Editing a nanobody against a PqqD family protein

Our target is a PqqD family protein from unclassified Bacteroidota, possibly just one domain of it: MKSDYLNNDVIQRNPKLLSSQIDGETIMMNMHDGNYYGLNEIASRIWEVIEKPVEFNQLVETLLSEFDVEQETCTKDVSLFLKQLEQKKLIIVTNQNG

Our starting binder is this nanobody: QVQLVESGGGLVQAGGSLRLSCAASGSISRIHAMGWYRQAPGKERELVAAIFIKDGTIYADSVKGRFTISRDNAKNTVYLQMNSLKPEDTAVYYCNFHLRDTHDLLQELEKYWGKGTPVTVSS

This is the structural model for those sequences.
Amino acid sequence: MKSDYLNNDVIQRNPKLLSSQIDGETIMMNMHDGNYYGLNEIASRIWEVIEKPVEFNQLVETLLSEFDVEQETCTKDVSLFLKQLEQKKLIIVTNQNG
Amino acid sequence: QVQLVESGGGLVQAGGSLRLSCAASGSISRIHAMGWYRQAPGKERELVAAIFIKDGTIYADSVKGRFTISRDNAKNTVYLQMNSLKPEDTAVYYCNFHLRDTHDLLQELEKYWGKGTPVTVSS
Repeated sequence: MKSDYLNNDVIQRNPKLLSSQIDGETIMMNMHDGNYYGLNEIASRIWEVIEKPVEFNQLVETLLSEFDVEQETCTKDVSLFLKQLEQKKLIIVTNQNG
Repeated sequence: QVQLVESGGGLVQAGGSLRLSCAASGSISRIHAMGWYRQAPGKERELVAAIFIKDGTIYADSVKGRFTISRDNAKNTVYLQMNSLKPEDTAVYYCNFHLRDTHDLLQELEKYWGKGTPVTVSS
């Protein structure tokens, strides 16, 4: 189990999820476990960015271009959030070992 | 504590209609999703329809075009209009509500189930 994401790790949504975005928030239903999950407005933007698979560094760069936040803070916060999503099996992370 | 009460079930002839209601009471935070499930004897509970906070809807294939889910947010109530009923729609129907009570980046929603309302469709 890795503690940090590598720049070229590929982040993608779990394809088994159903989701709906309303008023800047996201509700997801995991058909495998039958649970519903909510994302706030900031997390919902991250969810939008990973609609297609994206490398970790590109995800961070995209958020830095859209939000007034320091790079170190953005990287830390995104990493913590992605770990939560991965733990709940809402995303799939592929290590490129590059 | 949140309690859900279904109503509107009963016995109906094939081809008929029923309208189910489910009202939530108690200390309710923001309701984010509501749904109807059904369970026939000897079968697993299955999703019938779900509705999200801004009227996004999902239907099981077996009920599309016949059933309509709707809601009244002011009354914390979800409805299921069931038309063109068939004997295979016979089941106990359960509503559920999914509540969000934090503003965290990610929250697994709290879920609540009703006690169920039986629907019997005779041929």

The site spans the target's strand residues from L18 to L39, nearby loop residues such as D23 and N40, and helical residues including I42, A43, F81, Q84, L85 and K88. Numbering runs sequentially along each chain, without an antibody scheme. Every structure and binding outcome here is computed rather than measured. Each candidate is an edited copy of the best nanobody so far, which we call the reference.

We begin with L105G, in the binder's CDR3. The starting design has no dependable pose, so we cannot say what the leucine touches. With L105G in place, the binder is predicted to bind more loosely. Its pose remains uncertain, leaving no contacts to explain the loss, and we keep the starting design.

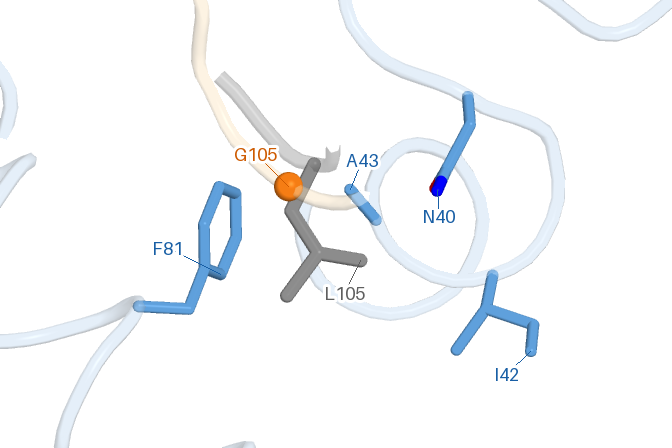
L105G near the target's N40, I42, A43 and F81, with the old side chain gray, the new one orange and target residues blue. In every panel, a dashed line is a polar contact in that particular model; the text goes by what most predictions agree on, which may be fewer bonds.

Now take K54G in CDR2, where the lysine likewise has no contacts we can trust. Swapped into the reference, this edit boosts predicted binding. A credible pose emerges, with the glycine just brushing the target's I22. So little contact hardly explains the gain; perhaps removing a long, charged side chain lets the loop settle. We carry K54G forward.

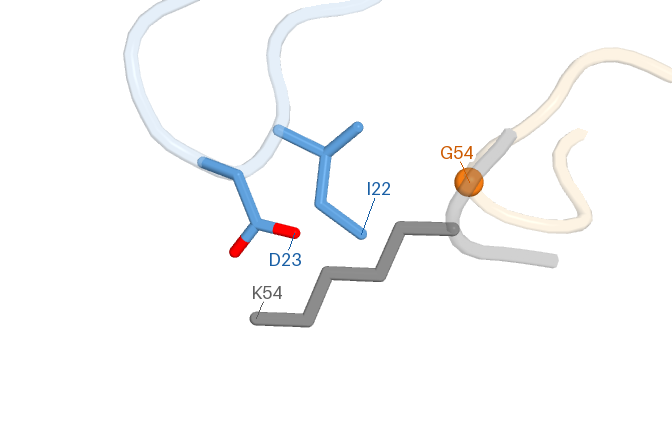
K54G beside the target's I22 and D23.

This candidate pairs D104G and Q107S in CDR3. The binder's D104 grazes the target's N40, and its Q107 hydrogen-bonds to the target's G38, backbone to backbone. As a result of these edits, much predicted affinity is lost. The pose becomes unreliable, and we cannot apportion the blame. We keep neither edit.

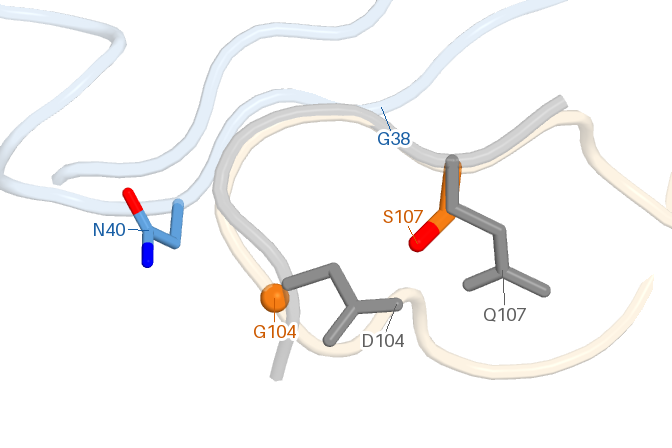
Q107S and D104G near the target's G38 and N40.

Consider L105F with L109D, both in CDR3. The binder's L105 rests against the target's I42, A43 and F81 and pairs its backbone with N40. Its L109 lies against the target's Y36 and Y37, with a backbone hydrogen bond to Y36. With both edits made, the modelled binder holds far more loosely, and no convincing pose remains. Phenylalanine may be too bulky, or aspartate may resent burial against aromatic rings; the pair cannot tell us which. The reference stands.

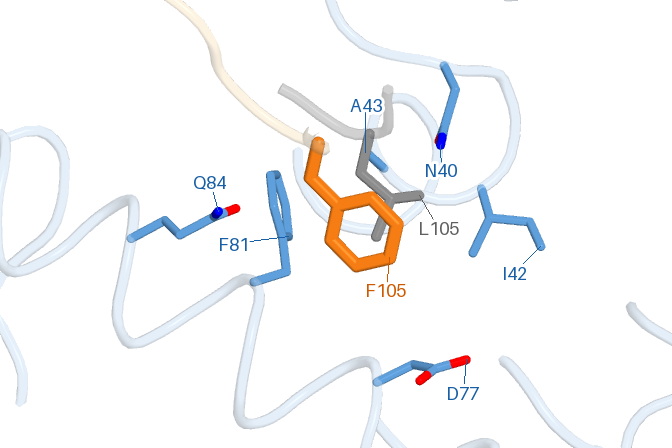
L105F among the target's N40, I42, A43, D77, F81 and Q84.

We turn to L105N with L106K. The binder's L105 has the contacts we just saw, while its L106 nestles among the target's Y37, L39, Q84, L85 and L90. Introduced together, these edits severely impair predicted binding. There is no trustworthy pose. An amide and a charge are plausibly poor substitutes on such a hydrophobic surface, though neither is tested alone. Both leucines stay.

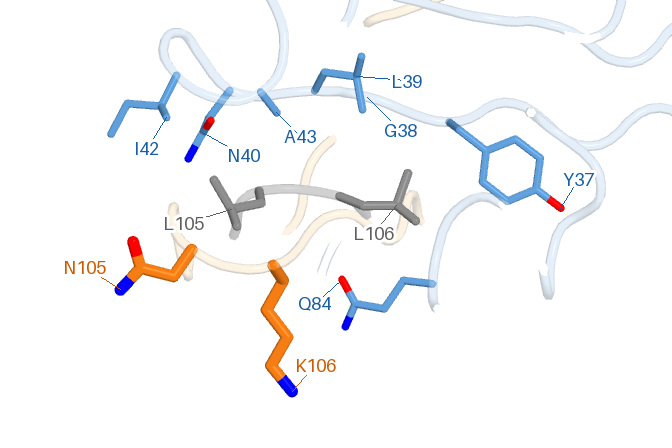
L106K and L105N, laid onto the earlier design's pose, near the target's Y37, L39, N40, I42, A43 and Q84.

H98N sits at the base of CDR3, where the histidine leans on the target's Y36. Through this edit, predicted affinity is gained. Asparagine still touches Y36, and the binder's K111 acquires a hydrogen bond to the backbone of the target's G34. The smaller side chain may let the loop seat more comfortably around the tyrosine. H98N joins K54G in the reference.

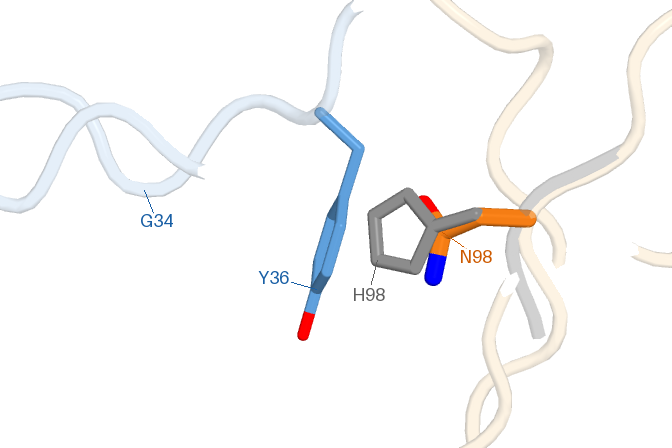
H98N beside the target's G34 and Y36.

Here is D104G by itself, removing the aspartate that skims the target's N40. Once it is made, the binder is expected to bind more loosely. Glycine still skims N40, but the binder's H103 loses its backbone hydrogen bond to that residue, and its R30 loses a salt bridge to the target's D23. Aspartate may therefore help by holding the loop in shape, so we retain it.

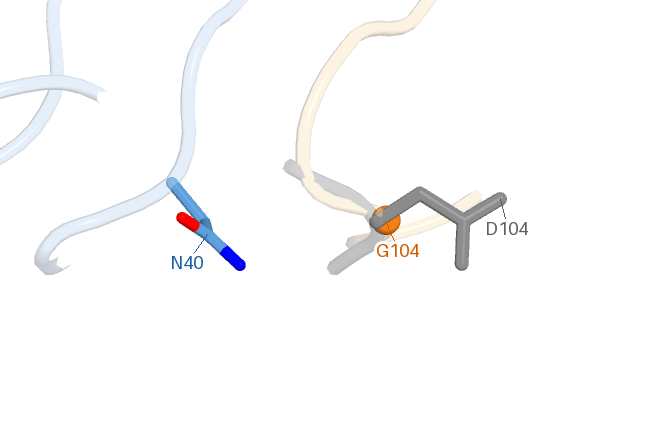
D104G next to the target's N40.

We move to CDR1 for A33N, where the alanine's methyl group meets the target's Y36. Placed in the reference, this edit sharply impairs predicted binding. The binder no longer has a dependable pose. A larger, polar side chain probably fits badly against the ring, and alanine stays.

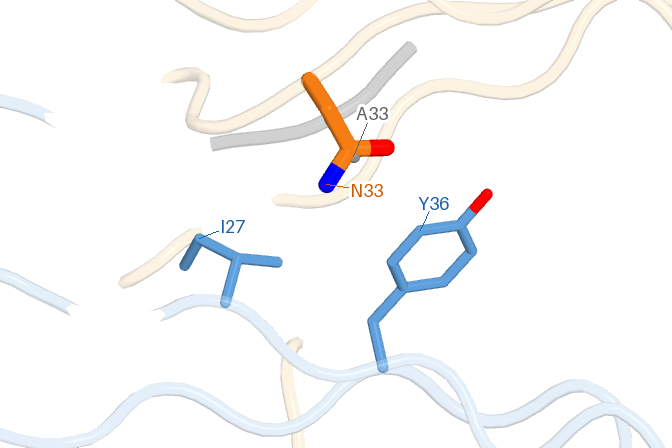
A33N near the target's I27 and Y36.

L109T replaces the CDR3 leucine that lies across the target's Y36 and Y37 and bonds to Y36 through its backbone. As a result, a great deal of predicted affinity is lost, and the pose becomes uncertain. Threonine can offer the same backbone bond, but it is shorter and more polar. Together with the earlier aspartate candidate, this suggests that the position needs hydrophobic reach. We keep leucine.

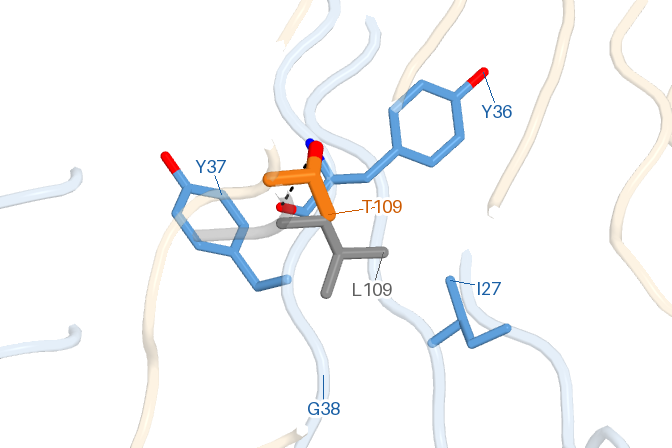
L109T among the target's I27, Y36, Y37 and G38.

We revisit L105G, now in a reference where the leucine covers the target's I42, A43 and F81 and bonds to the N40 backbone. With glycine there, the binder is predicted to bind far more loosely. No reliable pose survives. Removing the side chain presumably uncovers the hydrophobic patch and makes the loop floppier. The reference is unchanged.

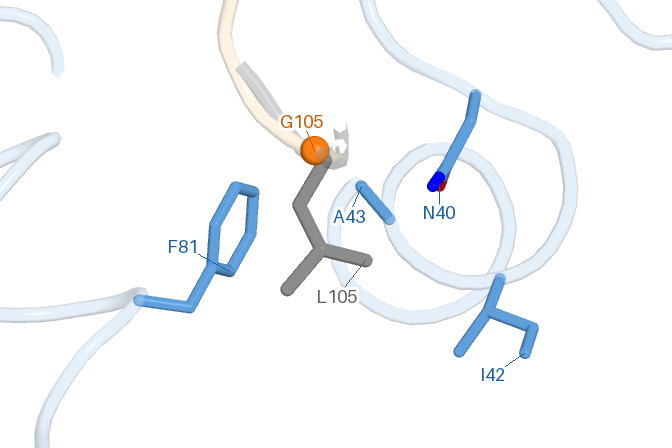
L105G facing the target's N40, I42, A43 and F81.

In CDR2, I53S replaces an isoleucine that presses against the target's I22. Swapped in, it greatly impairs modelled binding. Serine makes only glancing contact with I22. The binder's F52 now touches that residue, while its R30 loses the salt bridge to the target's D23. A small hydroxyl side chain seems unable to replace the fit between two isoleucines, so the edit is dropped.

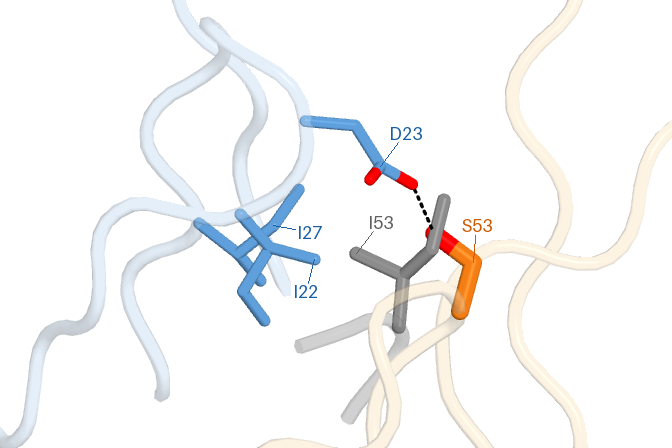
I53S near the target's I22, D23 and I27.

Take R100F with L106I, both in CDR3. The binder's R100 lies against the target's G38 and hydrogen-bonds to its backbone; the binder's L106 contacts the target's Y37, L39, Q84 and L85. With this pair, predicted affinity falls steeply, and the pose cannot be trusted. Phenylalanine cannot supply arginine's hydrogen bond, and isoleucine branches closer to the backbone than leucine. Either could be responsible, and neither is kept.

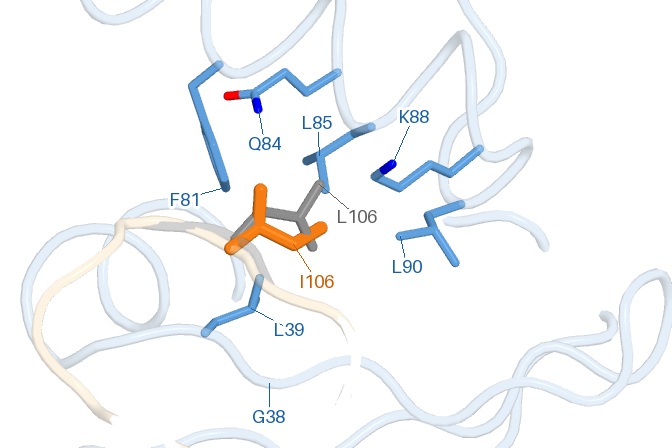
L106I among the target's G38, L39, F81, Q84, L85, K88 and L90.

F52L and G56S come together in CDR2. The binder's F52 touches the target's S20, M29 and Y36, while its G56 has no persistent partner. Once both are made, the binder is predicted to bind more tightly. Leucine gives up M29, keeps S20 and Y36, and reaches the target's L18, S19 and I27. Serine touches L18 and hydrogen-bonds to the S19 backbone. The binder's K111 loses its bond to the target's G34. A closer fit along the target's strand may explain the gain, though we cannot credit either edit alone. Both join the reference.

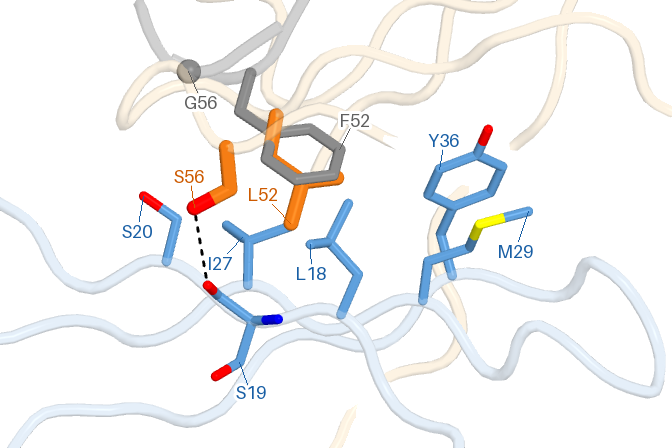
F52L and G56S beside the target's L18, S19, S20, I27, M29 and Y36.

Now we combine L105G with K111R in CDR3. The leucine still covers the target's I42, A43 and F81, and the lysine touches and hydrogen-bonds to the target's N35. Put into the reference, the pair impairs predicted binding. Glycine keeps the backbone bond to the target's N40 but loses the packing. Arginine leaves N35 to touch the target's Y36 and bond to the G34 backbone, and the binder's R100 loses its bond to the target's G38. Any of these shifts might contribute. We keep neither edit.

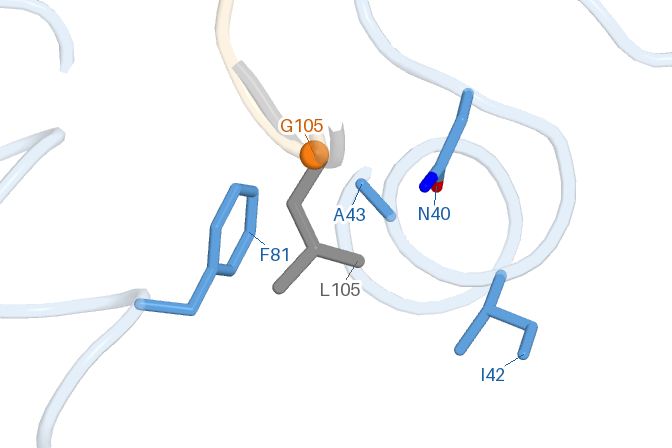
L105G near the target's N40, I42, A43 and F81.

What about L105G alone, removing that same leucine from the target's I42, A43 and F81? As a result of this edit, predicted affinity is lost. The backbone bond to the target's N40 again survives, which points to the missing side-chain packing as the cost. Glycine is thus enough to cause a loss without K111R, and leucine stays.

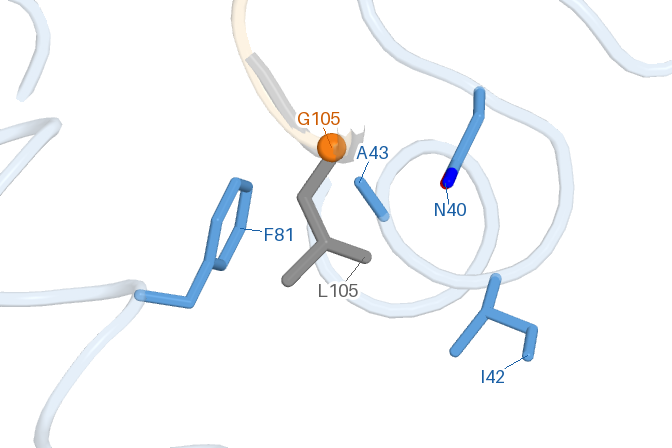
L105G opposite the target's N40, I42, A43 and F81.

Q107S, on its own, replaces the glutamine whose backbone pairs with the target's G38. With serine there, the binder is expected to bind about as before. The backbone bond persists, which probably explains the tolerance. The binder's R100 shifts its hydrogen bond from the target's G38 to L39, which it also packs against, and the binder's E108 loses a salt bridge to the target's K88. With no clear gain, the reference stands.

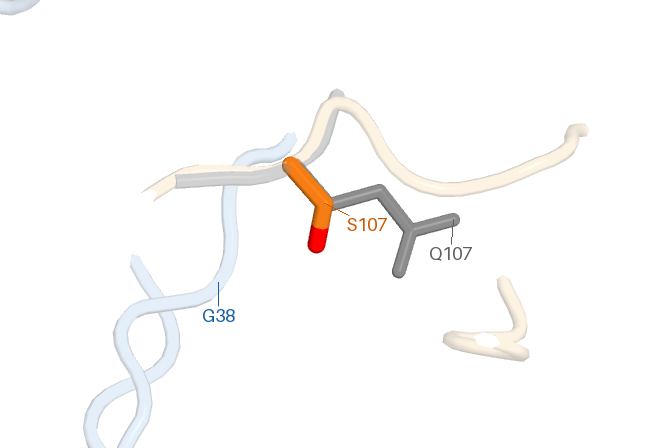
Q107S beside the target's G38.

We return to A33N, with the alanine still against the target's Y36. Swapped into the current reference, it strongly impairs predicted binding. This time asparagine keeps contact with Y36, but its neighbors rearrange. The binder's R30 trades the target's D23 for E25, its R100 gains a bond to the target's L39 backbone, and its L52 loses the target's L18 and S19. Both asparagine candidates are consistent with too little room here, so alanine stays.

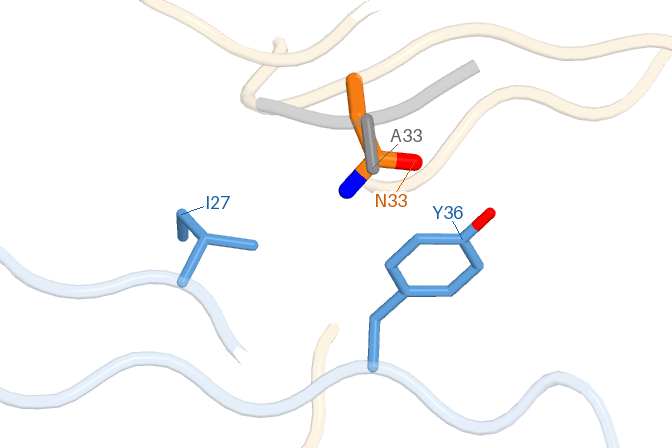
A33N alongside the target's I27 and Y36.

The best design overall carries F52L, K54G, G56S and H98N. It is predicted to bind far better than the start, although confidence in its interface is only moderate. Here is its sequence: QVQLVESGGGLVQAGGSLRLSCAASGSISRIHAMGWYRQAPGKERELVAAILIGDSTIYADSVKGRFTISRDNAKNTVYLQMNSLKPEDTAVYYCNFNLRDTHDLLQELEKYWGKGTPVTVSS

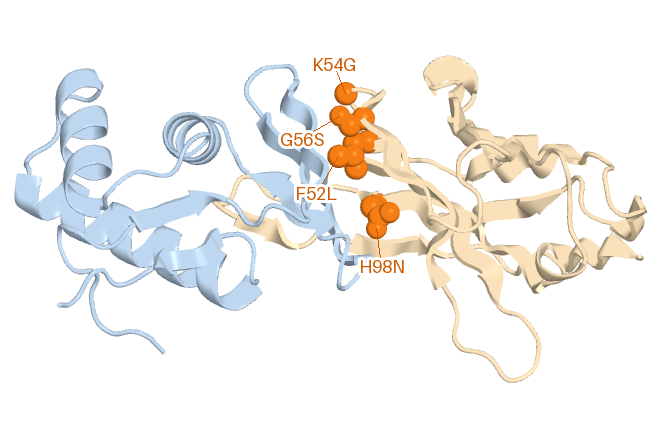
The whole final complex, with the target pale blue, the binder pale orange and side chains that differ from the start as orange spheres.

So what does this target want? The predictions favor a CDR3 whose backbone pairs with the target's Y36, G38 and N40, through binder positions 109, 107 and 105. They favor leucine at 105, over the target's I42, A43 and F81, and at 109, against its I27, Y36 and Y37. The binder's L106 and R100 also look worth keeping, though each was changed only in a pair. Binder position 107 accepts glutamine or serine.

Around the target's Y36, the predictions prefer compact binder residues: alanine at 33 and asparagine at 98. In CDR2 they favor hydrophobic I53 against the target's I22, glycine at 54, whose backbone bonds to the target's S20 in the final model, and L52 with S56 along the target's L18 to S20. Salt bridges from the binder's R30, R100 and E108 to the target's D23, E25 and K88 complete the modelled interface. What the predictions advise against is glycine at binder position 104 or 105, a small polar residue at 53 or 109, and asparagine at 33.